Q: The target is a bacterial DUF1844 domain-containing protein: MEKHTTEPLDYPQVNFTNFVISLSTSALFQFGDFPEYEGGKAEKNLPAAKQTIDILDMLNEKTKGNLDQNEASLIQGVLYELKMRYVKEKV

The starting binder is a nanobody, numbered sequentially along its chain: EVQLVESGGGLVQAGGSLRLFCAASGFVNRLDVFAWLRQAPGKRREWVALIVLEDYTKYADSVKDRFTISRDNAKNTVSLQMNSLKPEDTAIYFCARLRLSSEPLWGQGTQVTVSS

The predicted pose of the binder on its target:
Amino acid sequence: MEKHTTEPLDYPQVNFTNFVISLSTSALFQFGDFPEYEGGKAEKNLPAAKQTIDILDMLNEKTKGNLDQNEASLIQGVLYELKMRYVKEKV
Amino acid sequence: EVQLVESGGGLVQAGGSLRLFCAASGFVNRLDVFAWLRQAPGKRREWVALIVLEDYTKYADSVKDRFTISRDNAKNTVSLQMNSLKPEDTAIYFCARLRLSSEPLWGQGTQVTVSS
């Protein structure tokens, strides 16, 4: 049993793809999709979800021309889906 | 449409192991998050583990280093290896699919009972 360490087995490896995924999963939590404590109704934090989208927008802009096709497709797909969700949540 | 069916639950002695499986029919999106959650009697449902793609994983502190989530995209399955089980792990375990643009989809759950 070699999993009893304090080293980064608890955290995903750092790369662009994993960073974008970590932000997208944070947004899922902020939209209330992980009801960890309240038995089926998680509290929504739309201001935090908007901040996460803005971070991804900034990241997409700052990395223009410097991403491979998989990376670009990933962040653009995540942004599209999150912005669609945010609009639905504001209604 | 996606349907989720859990299996592998059962009765096990404390210190033992179980492996749960979640079969996803109609699996489609590489960005879908698959998660295991659990609900113990009289308690709220809590998340246990999640996986995105094949290698982005996160775990609740209570199961860290004992449980391992994995995903086989060829078989459209997600599994949860549960080692060093404790009576506190007794719960109905649910598989969930979370997609960025929509609300979660849940399976029916599978019972895990850990006896002392």

A: All structures and effects on binding described here come from computation, not experiment.

Q: What does Thr57Ser/Ser101Glu do? Binder Thr57 in CDR2 grazes target Pro12, and Ser101 in CDR3 hydrogen-bonds to target Glu81.

A: It is predicted to be deleterious, so the starting design remains the running best. No reliable pose emerges, but placing a glutamate beside target Glu81 plausibly trades a hydrogen bond for repulsion.

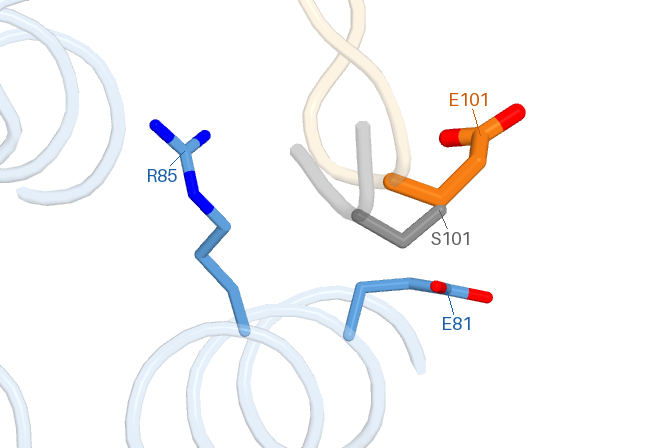
Ser101Glu near target Glu81 and Arg85, with the old side chain gray, the new one orange and target residues blue. Dashes in these pictures mark polar contacts in a single prediction; some don't hold up in repeat predictions, and the text doesn't count them.

Q: And Leu31His/Pro104Val? Leu31 in CDR1 rests against target Leu74 and Val78, and Pro104 in CDR3 against target Asp33.

A: This pair is predicted to be deleterious and is dropped. The binder's placement becomes uncertain, so contacts cannot show which mutation is responsible.

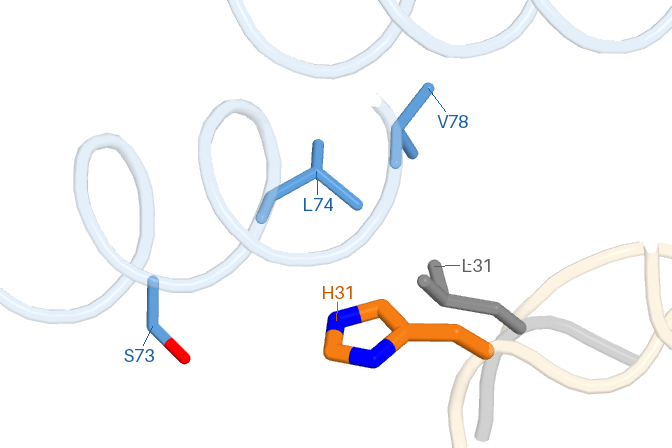
Leu31His with target Ser73, Leu74 and Val78.

Q: What about Leu50Gly/Pro104Gly? Leu50 in CDR2 meets target Phe34, while Pro104 lies against target Asp33.

A: The variant is predicted to be strongly deleterious and is discarded. It has no dependable pose. Glycines probably leave the target's aromatic ring uncovered and loosen CDR3.

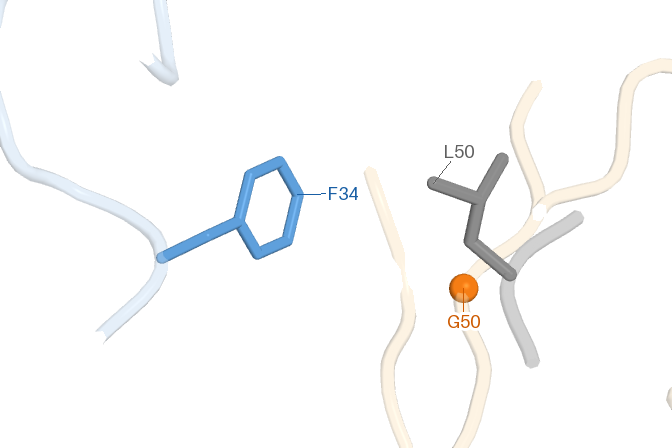
Leu50Gly beside target Phe34.

Q: How does Arg30Leu/Leu100Val fare? Arg30 in CDR1 skims target Asn70, Ser73 and Leu74. Leu100 in CDR3 sits among target Ser24, Leu28, Val78, Glu81 and Leu82, its backbone hydrogen-bonded to Arg85.

A: It is predicted to be deleterious, leaving the running best unchanged. The complex is poorly defined, though valine may be too short for this largely hydrophobic pocket.

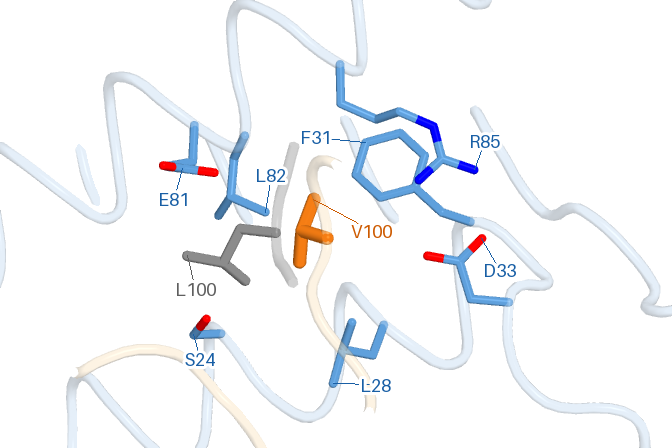
Leu100Val among target Ser24, Leu28, Glu81 and Leu82.

Q: What happens with Leu50Phe/Thr57Pro, where Leu50 touches target Phe34 and Thr57 just reaches target Pro12?

A: The change is predicted to be neutral and is not kept. Phe50 contacts target Thr25, Phe29 and Phe34, Pro57 makes no lasting contact, and binder Tyr56 loses target Ser22. The aromatic patch seems to accept a ring, though gains and losses may cancel.

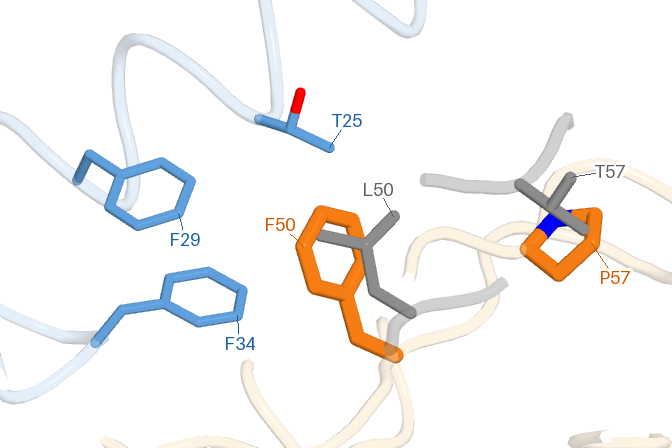
Leu50Phe/Thr57Pro with target Thr25, Phe29 and Phe34.

Q: Next is Leu98Asn/Leu100Trp, in CDR3. Leu98 lies against target Asp33 and Phe34, and Leu100 occupies the pocket between target Leu28 and Val78.

A: This variant is predicted to be strongly beneficial and becomes the running best. Asn98 touches target Leu28 and hydrogen-bonds to Asp33. Trp100 keeps the pocket contacts and adds target Thr25, though the backbone bond to Arg85 disappears. Binder Val33 and Ala35 now meet target Phe34, and framework Trp47 forms a backbone hydrogen bond with target Pro35. A fuller pocket and a polar partner for the aspartate may both contribute.

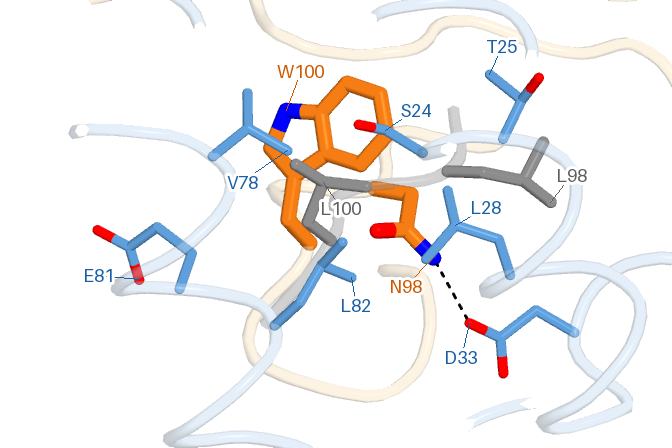
Leu98Asn/Leu100Trp with target Thr25, Leu28, Asp33 and Val78.

Q: What of Glu103Arg/Pro104Asn in the same loop? Glu103 sits near the like-charged target Glu89, and Pro104 leans on target Asp33.

A: The pair is predicted to be beneficial and is carried forward. Arg103 forms a salt bridge with target Glu89, despite the nearby positive Lys44 and Arg85, and Asn104 hydrogen-bonds to the backbone of target Asp33. Binder Arg44 gains target Tyr37, while binder Val33 loses target Leu28. Relieved repulsion and the new hydrogen bond are both plausible causes.

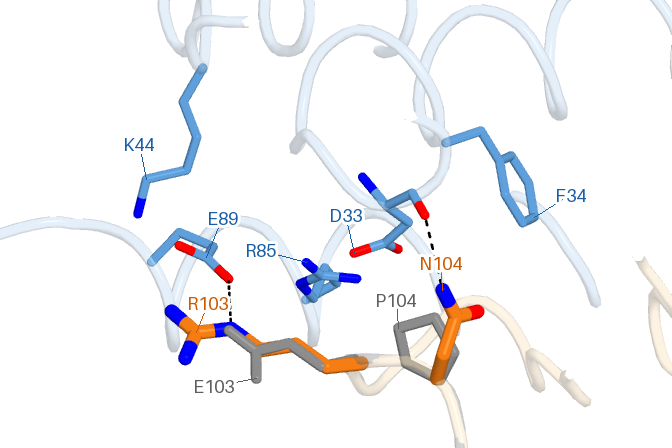
Glu103Arg/Pro104Asn with target Asp33, Lys44, Arg85 and Glu89.

Q: And Ser101Asp/Ser102Lys? Ser101 hydrogen-bonds to target Glu81, and the two serines' backbones bond to target Lys88 and Arg85, respectively.

A: That is predicted to be strongly deleterious, so the serines stay. No trustworthy pose results, but each new charge would probably face its like on the target helix: aspartate by Glu81, lysine by Arg85 and Lys88.

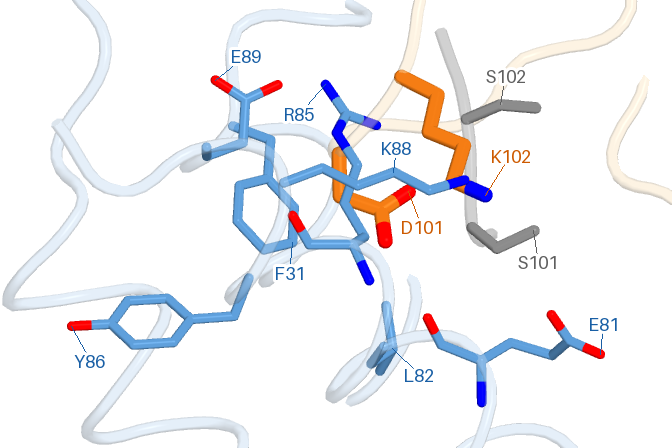
Ser101Asp/Ser102Lys laid onto the earlier design's pose, near target Glu81, Arg85 and Lys88.

Q: How about Tyr56Gln/Arg103Asp? Tyr56 in CDR2 covers target Pro12, Asn18, Ile21 and Ser22, and Arg103 pairs with target Glu89.

A: It is predicted to be strongly deleterious and is set aside. Gln56 retains only target Asn18 and Ile21, Asp103 has no stable partner, and binder Arg44, Trp47 and Leu53 also lose contacts. Giving up both the broad ring and the salt bridge likely explains the loss.

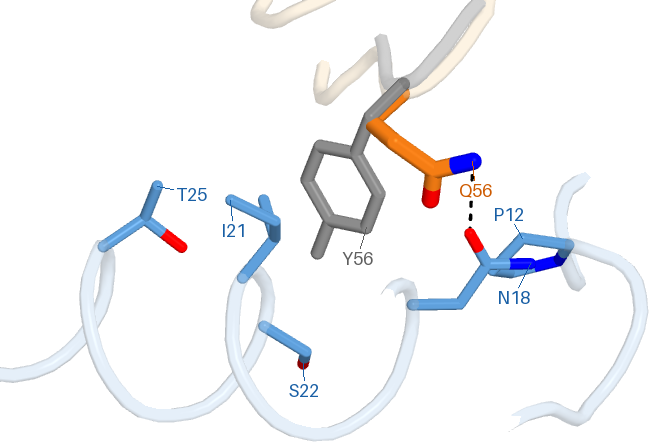
Tyr56Gln with target Pro12, Asn18, Ile21 and Ser22.

Q: What does Tyr56Asn/Asn104Pro do? Tyr56 spans that same patch, and Asn104 bonds to the backbone of target Asp33.

A: This too is predicted to be strongly deleterious and is not adopted. Asn56 touches target Pro12 and Ile21 and hydrogen-bonds to Asn18 and Ser22. Pro104 touches target Asp33 without a hydrogen bond, and binder Val33 and Leu37 gain contacts. Polar bonds may be a poor substitute for the ring's surface, although the proline could share the blame.

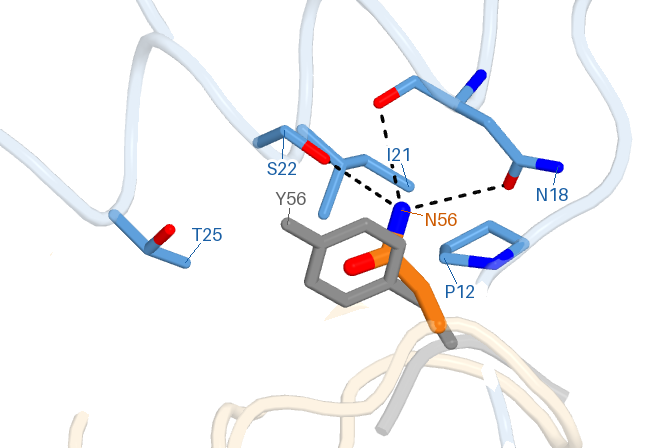
Tyr56Asn with target Pro12, Asn18, Ile21 and Ser22.

Q: What about Leu53Gln/Asn98Ile? Leu53 in CDR2 contacts target Ile21, while Asn98 touches target Leu28 and Phe34 and hydrogen-bonds to Asp33.

A: The running best stands, as this variant is predicted to be strongly deleterious. Gln53 only brushes target Thr17 and Ile21. Ile98 keeps the nonpolar contacts but cannot bond to the aspartate. Binder Arg30 gains a hydrogen bond to target Ser73, but binder Leu31 and Trp47 lose contacts. Each position seems to receive the less suitable polarity.

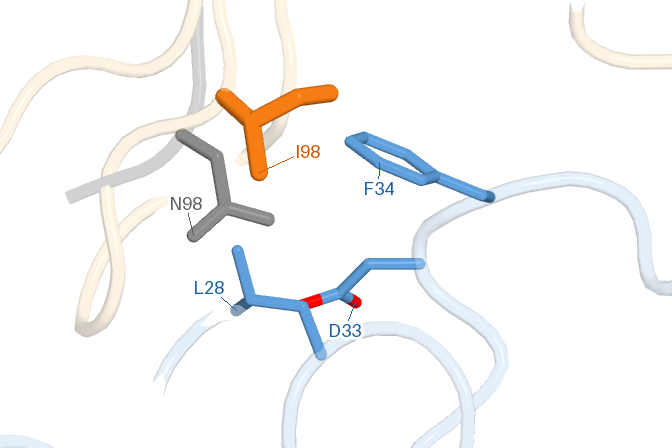
Asn98Ile with target Leu28, Asp33 and Phe34.

Q: And Leu31Arg/Arg99Asn? Leu31 now touches target Leu74, and Arg99 in CDR3 grazes target Glu81.

A: It is predicted to be beneficial and becomes the running best. Arg31 lies along target Leu74 and Gly77 and forms a salt bridge with Glu81, which Asn99 only grazes. Binder Arg44 and Trp47 lose target Tyr37 and Glu36, respectively. Arginine probably suits this site by combining a nonpolar stem with a charged tip, though its effect is not isolated.

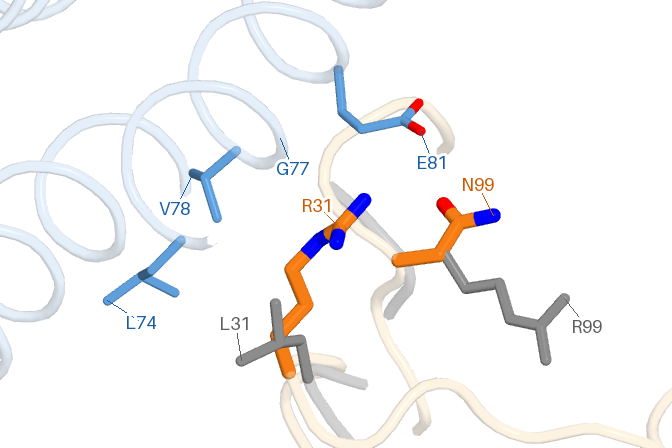
Leu31Arg/Arg99Asn with target Leu74, Gly77 and Glu81.

Q: How does Ala35Leu/Leu50Pro fare? Ala35 in CDR1 touches target Phe34, and Leu50 meets target Phe29 and Phe34.

A: The pair is predicted to be strongly deleterious and is dropped. The model cannot settle on a pose. Leucine may crowd target Phe34, and proline may distort the binder's strand.

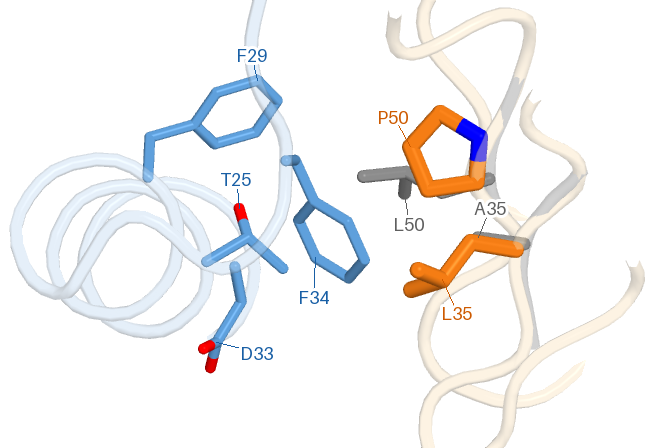
Ala35Leu/Leu50Pro laid onto the earlier design's pose, near target Phe29 and Phe34.

Q: What happens with Leu53Ser/Ser102Tyr? Leu53 rests on target Ile21, and Ser102 hydrogen-bonds to target Lys88 and, through its backbone, Arg85.

A: It is predicted to be strongly deleterious and goes no further. Ser53 has no persistent contact, and Tyr102 lies against target Arg85 without either hydrogen bond. Binder Arg31 loses its salt bridge, and Ser101 its bond to target Lys88. The bulky ring may shift CDR3 while the serine leaves target Ile21 less covered.

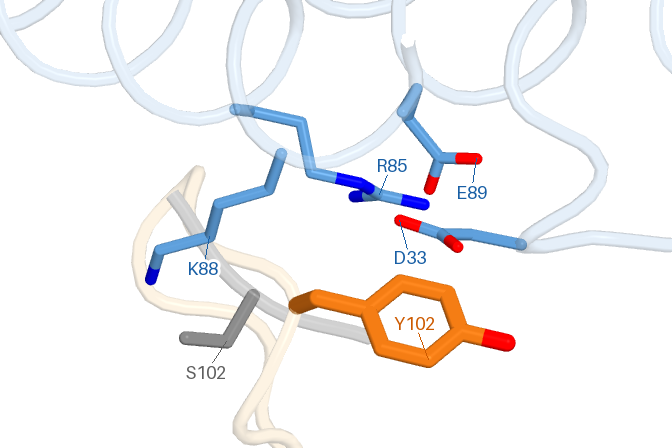
Ser102Tyr near target Arg85, Lys88 and Glu89.

Q: What of Arg31Leu/Trp100Leu, restoring two starting residues? Arg31 pairs with target Glu81, and Trp100 fills the pocket around target Leu28.

A: The reversion is predicted to be deleterious and is not kept. Leu31 touches only target Leu74, and Leu100 loses target Ser24, Thr25 and Leu82. Binder Leu50 gains target Thr25, while binder Glu46 nears the like-charged target Glu38. The missing salt bridge and emptier pocket are likely causes.

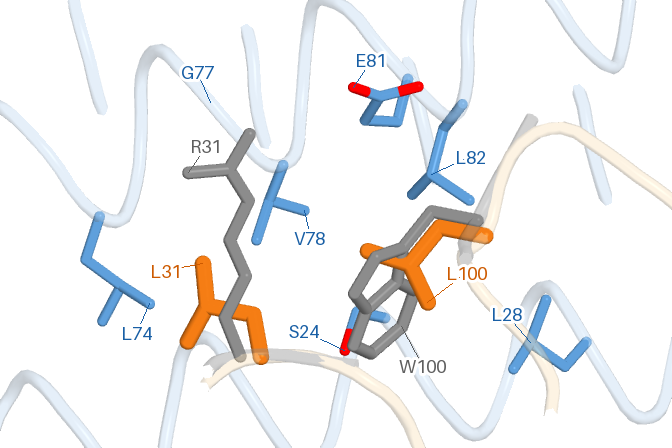
Arg31Leu/Trp100Leu with target Ser24, Leu28, Leu74, Glu81 and Leu82.

Q: And Val33Ala/Ala35Glu, where both CDR1 residues touch target Phe34?

A: This variant is predicted to be strongly deleterious and is discarded. Its pose is unresolved, but less nonpolar surface and a potentially buried charge would suit the phenylalanine poorly.

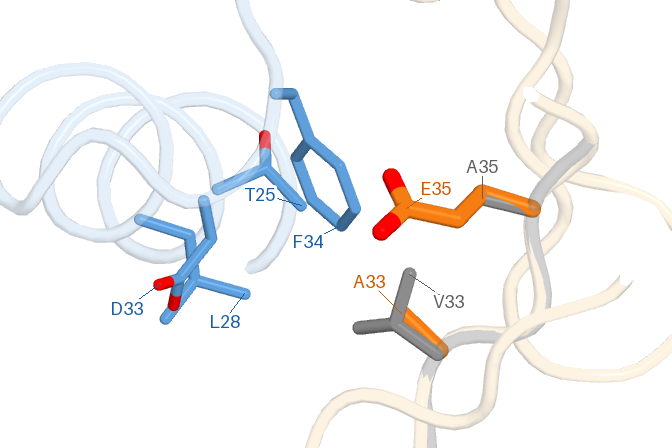
Val33Ala/Ala35Glu laid onto the earlier design's pose, near target Leu28, Asp33 and Phe34.

Q: How about Val52His/Trp100Phe? Val52 in CDR2 contacts target Ile21, and Trp100 reaches across its pocket from target Thr25 to Glu81.

A: It is predicted to be deleterious, so the running best holds. His52 touches target Ile21 and Thr25, while Phe100 loses target Thr25 and Glu81. Binder Lys58 gains target Phe29, and Tyr56 loses target Asn18. The smaller ring probably fills the pocket less well, though histidine may also matter.

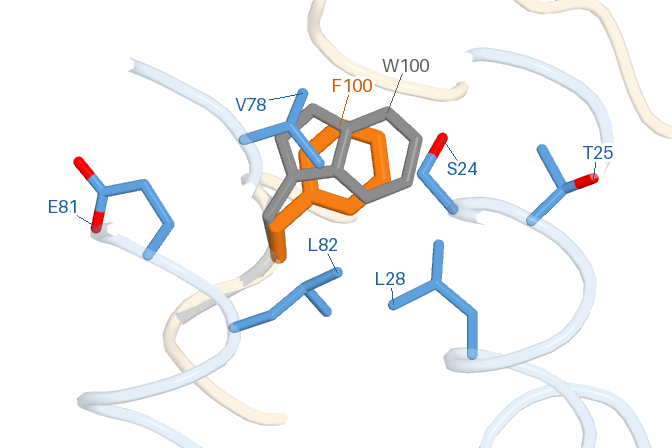
Trp100Phe among target Thr25, Leu28, Val78 and Glu81.

Q: What does Arg31Phe/Leu53Ile do? Arg31 contacts target Leu74, Gly77 and Glu81, and Leu53 touches target Ile21.

A: The pair is predicted to be deleterious and is left behind. Phe31 keeps only target Leu74, while Ile53 still meets target Ile21. Added contacts from binder Arg44, Trp47 and Lys58 apparently do not offset the lost salt bridge.

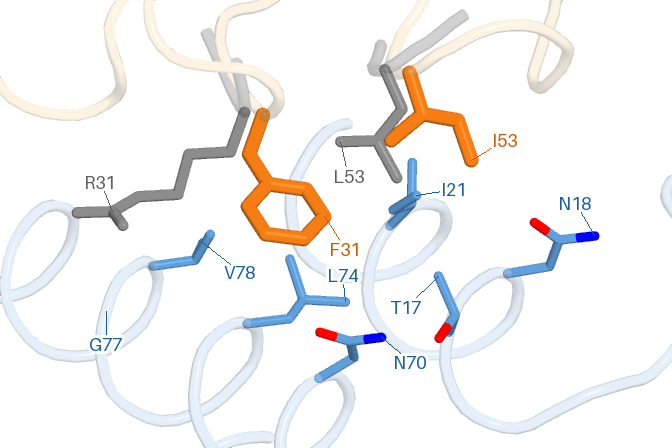
Arg31Phe/Leu53Ile with target Ile21, Leu74 and Gly77.

Q: And Trp100Ser/Ser102Glu? Trp100 occupies the hydrophobic pocket, and Ser102 bonds to target Arg85 and Lys88.

A: That is predicted to be strongly deleterious and is not retained. Ser100 touches only target Glu81. Glu102 keeps the backbone bond to target Arg85 but loses Lys88, and binder Ser101 no longer hydrogen-bonds to target Glu81. The vacated pocket probably matters, and glutamate finds no compensating salt bridge.

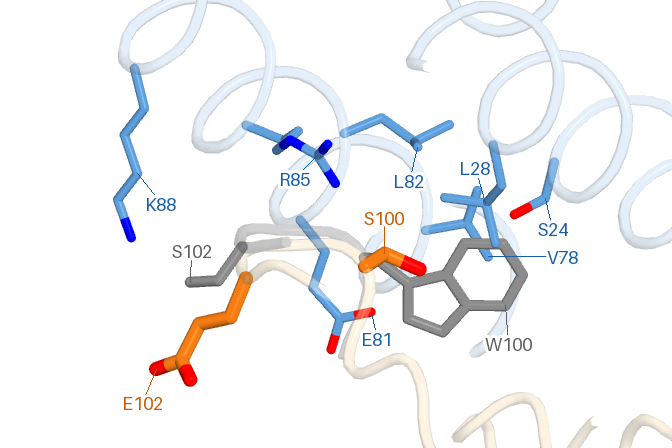
Trp100Ser/Ser102Glu with target Leu28, Val78, Glu81, Arg85 and Lys88.

Q: Which design is best overall?

A: The one carrying Leu31Arg/Leu98Asn/Arg99Asn/Leu100Trp/Glu103Arg/Pro104Asn, which has a confidently modelled interface and is predicted to bind far better than the start: EVQLVESGGGLVQAGGSLRLFCAASGFVNRRDVFAWLRQAPGKRREWVALIVLEDYTKYADSVKDRFTISRDNAKNTVSLQMNSLKPEDTAIYFCARNNWSSRNLWGQGTQVTVSS

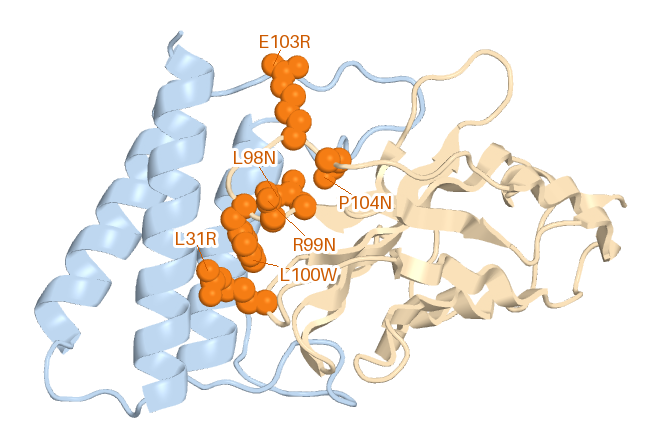
The whole final complex, with the target pale blue, the binder pale orange and side chains that differ from the start as orange spheres.

Q: What does this target want from a binder?

A: Mutations come in pairs, so individual preferences are inferences. The predictions favor tryptophan at binder position 100, filling the pocket of target Ser24, Thr25, Leu28, Val78, Glu81 and Leu82. They also favor nonpolar cover: binder Val33, Ala35, Trp47 and Leu50 around target Phe34, and binder Val52, Leu53 and Tyr56 over target Ile21.

Around these, they favor matched polar groups: binder Arg31 and Ser101 for target Glu81, binder Ser102 for target Arg85 and Lys88, and binder Asn98 and Asn104 for target Asp33. Arginine is preferred to an acid at binder position 103, although its salt bridge to target Glu89 does not persist in the final model.

On the binder, the predictions argue against smaller residues at 100, acids at 101, charged or bulky residues at 102, glycine or proline at 50, larger residues at 35, and polar replacements for Leu53 or Tyr56.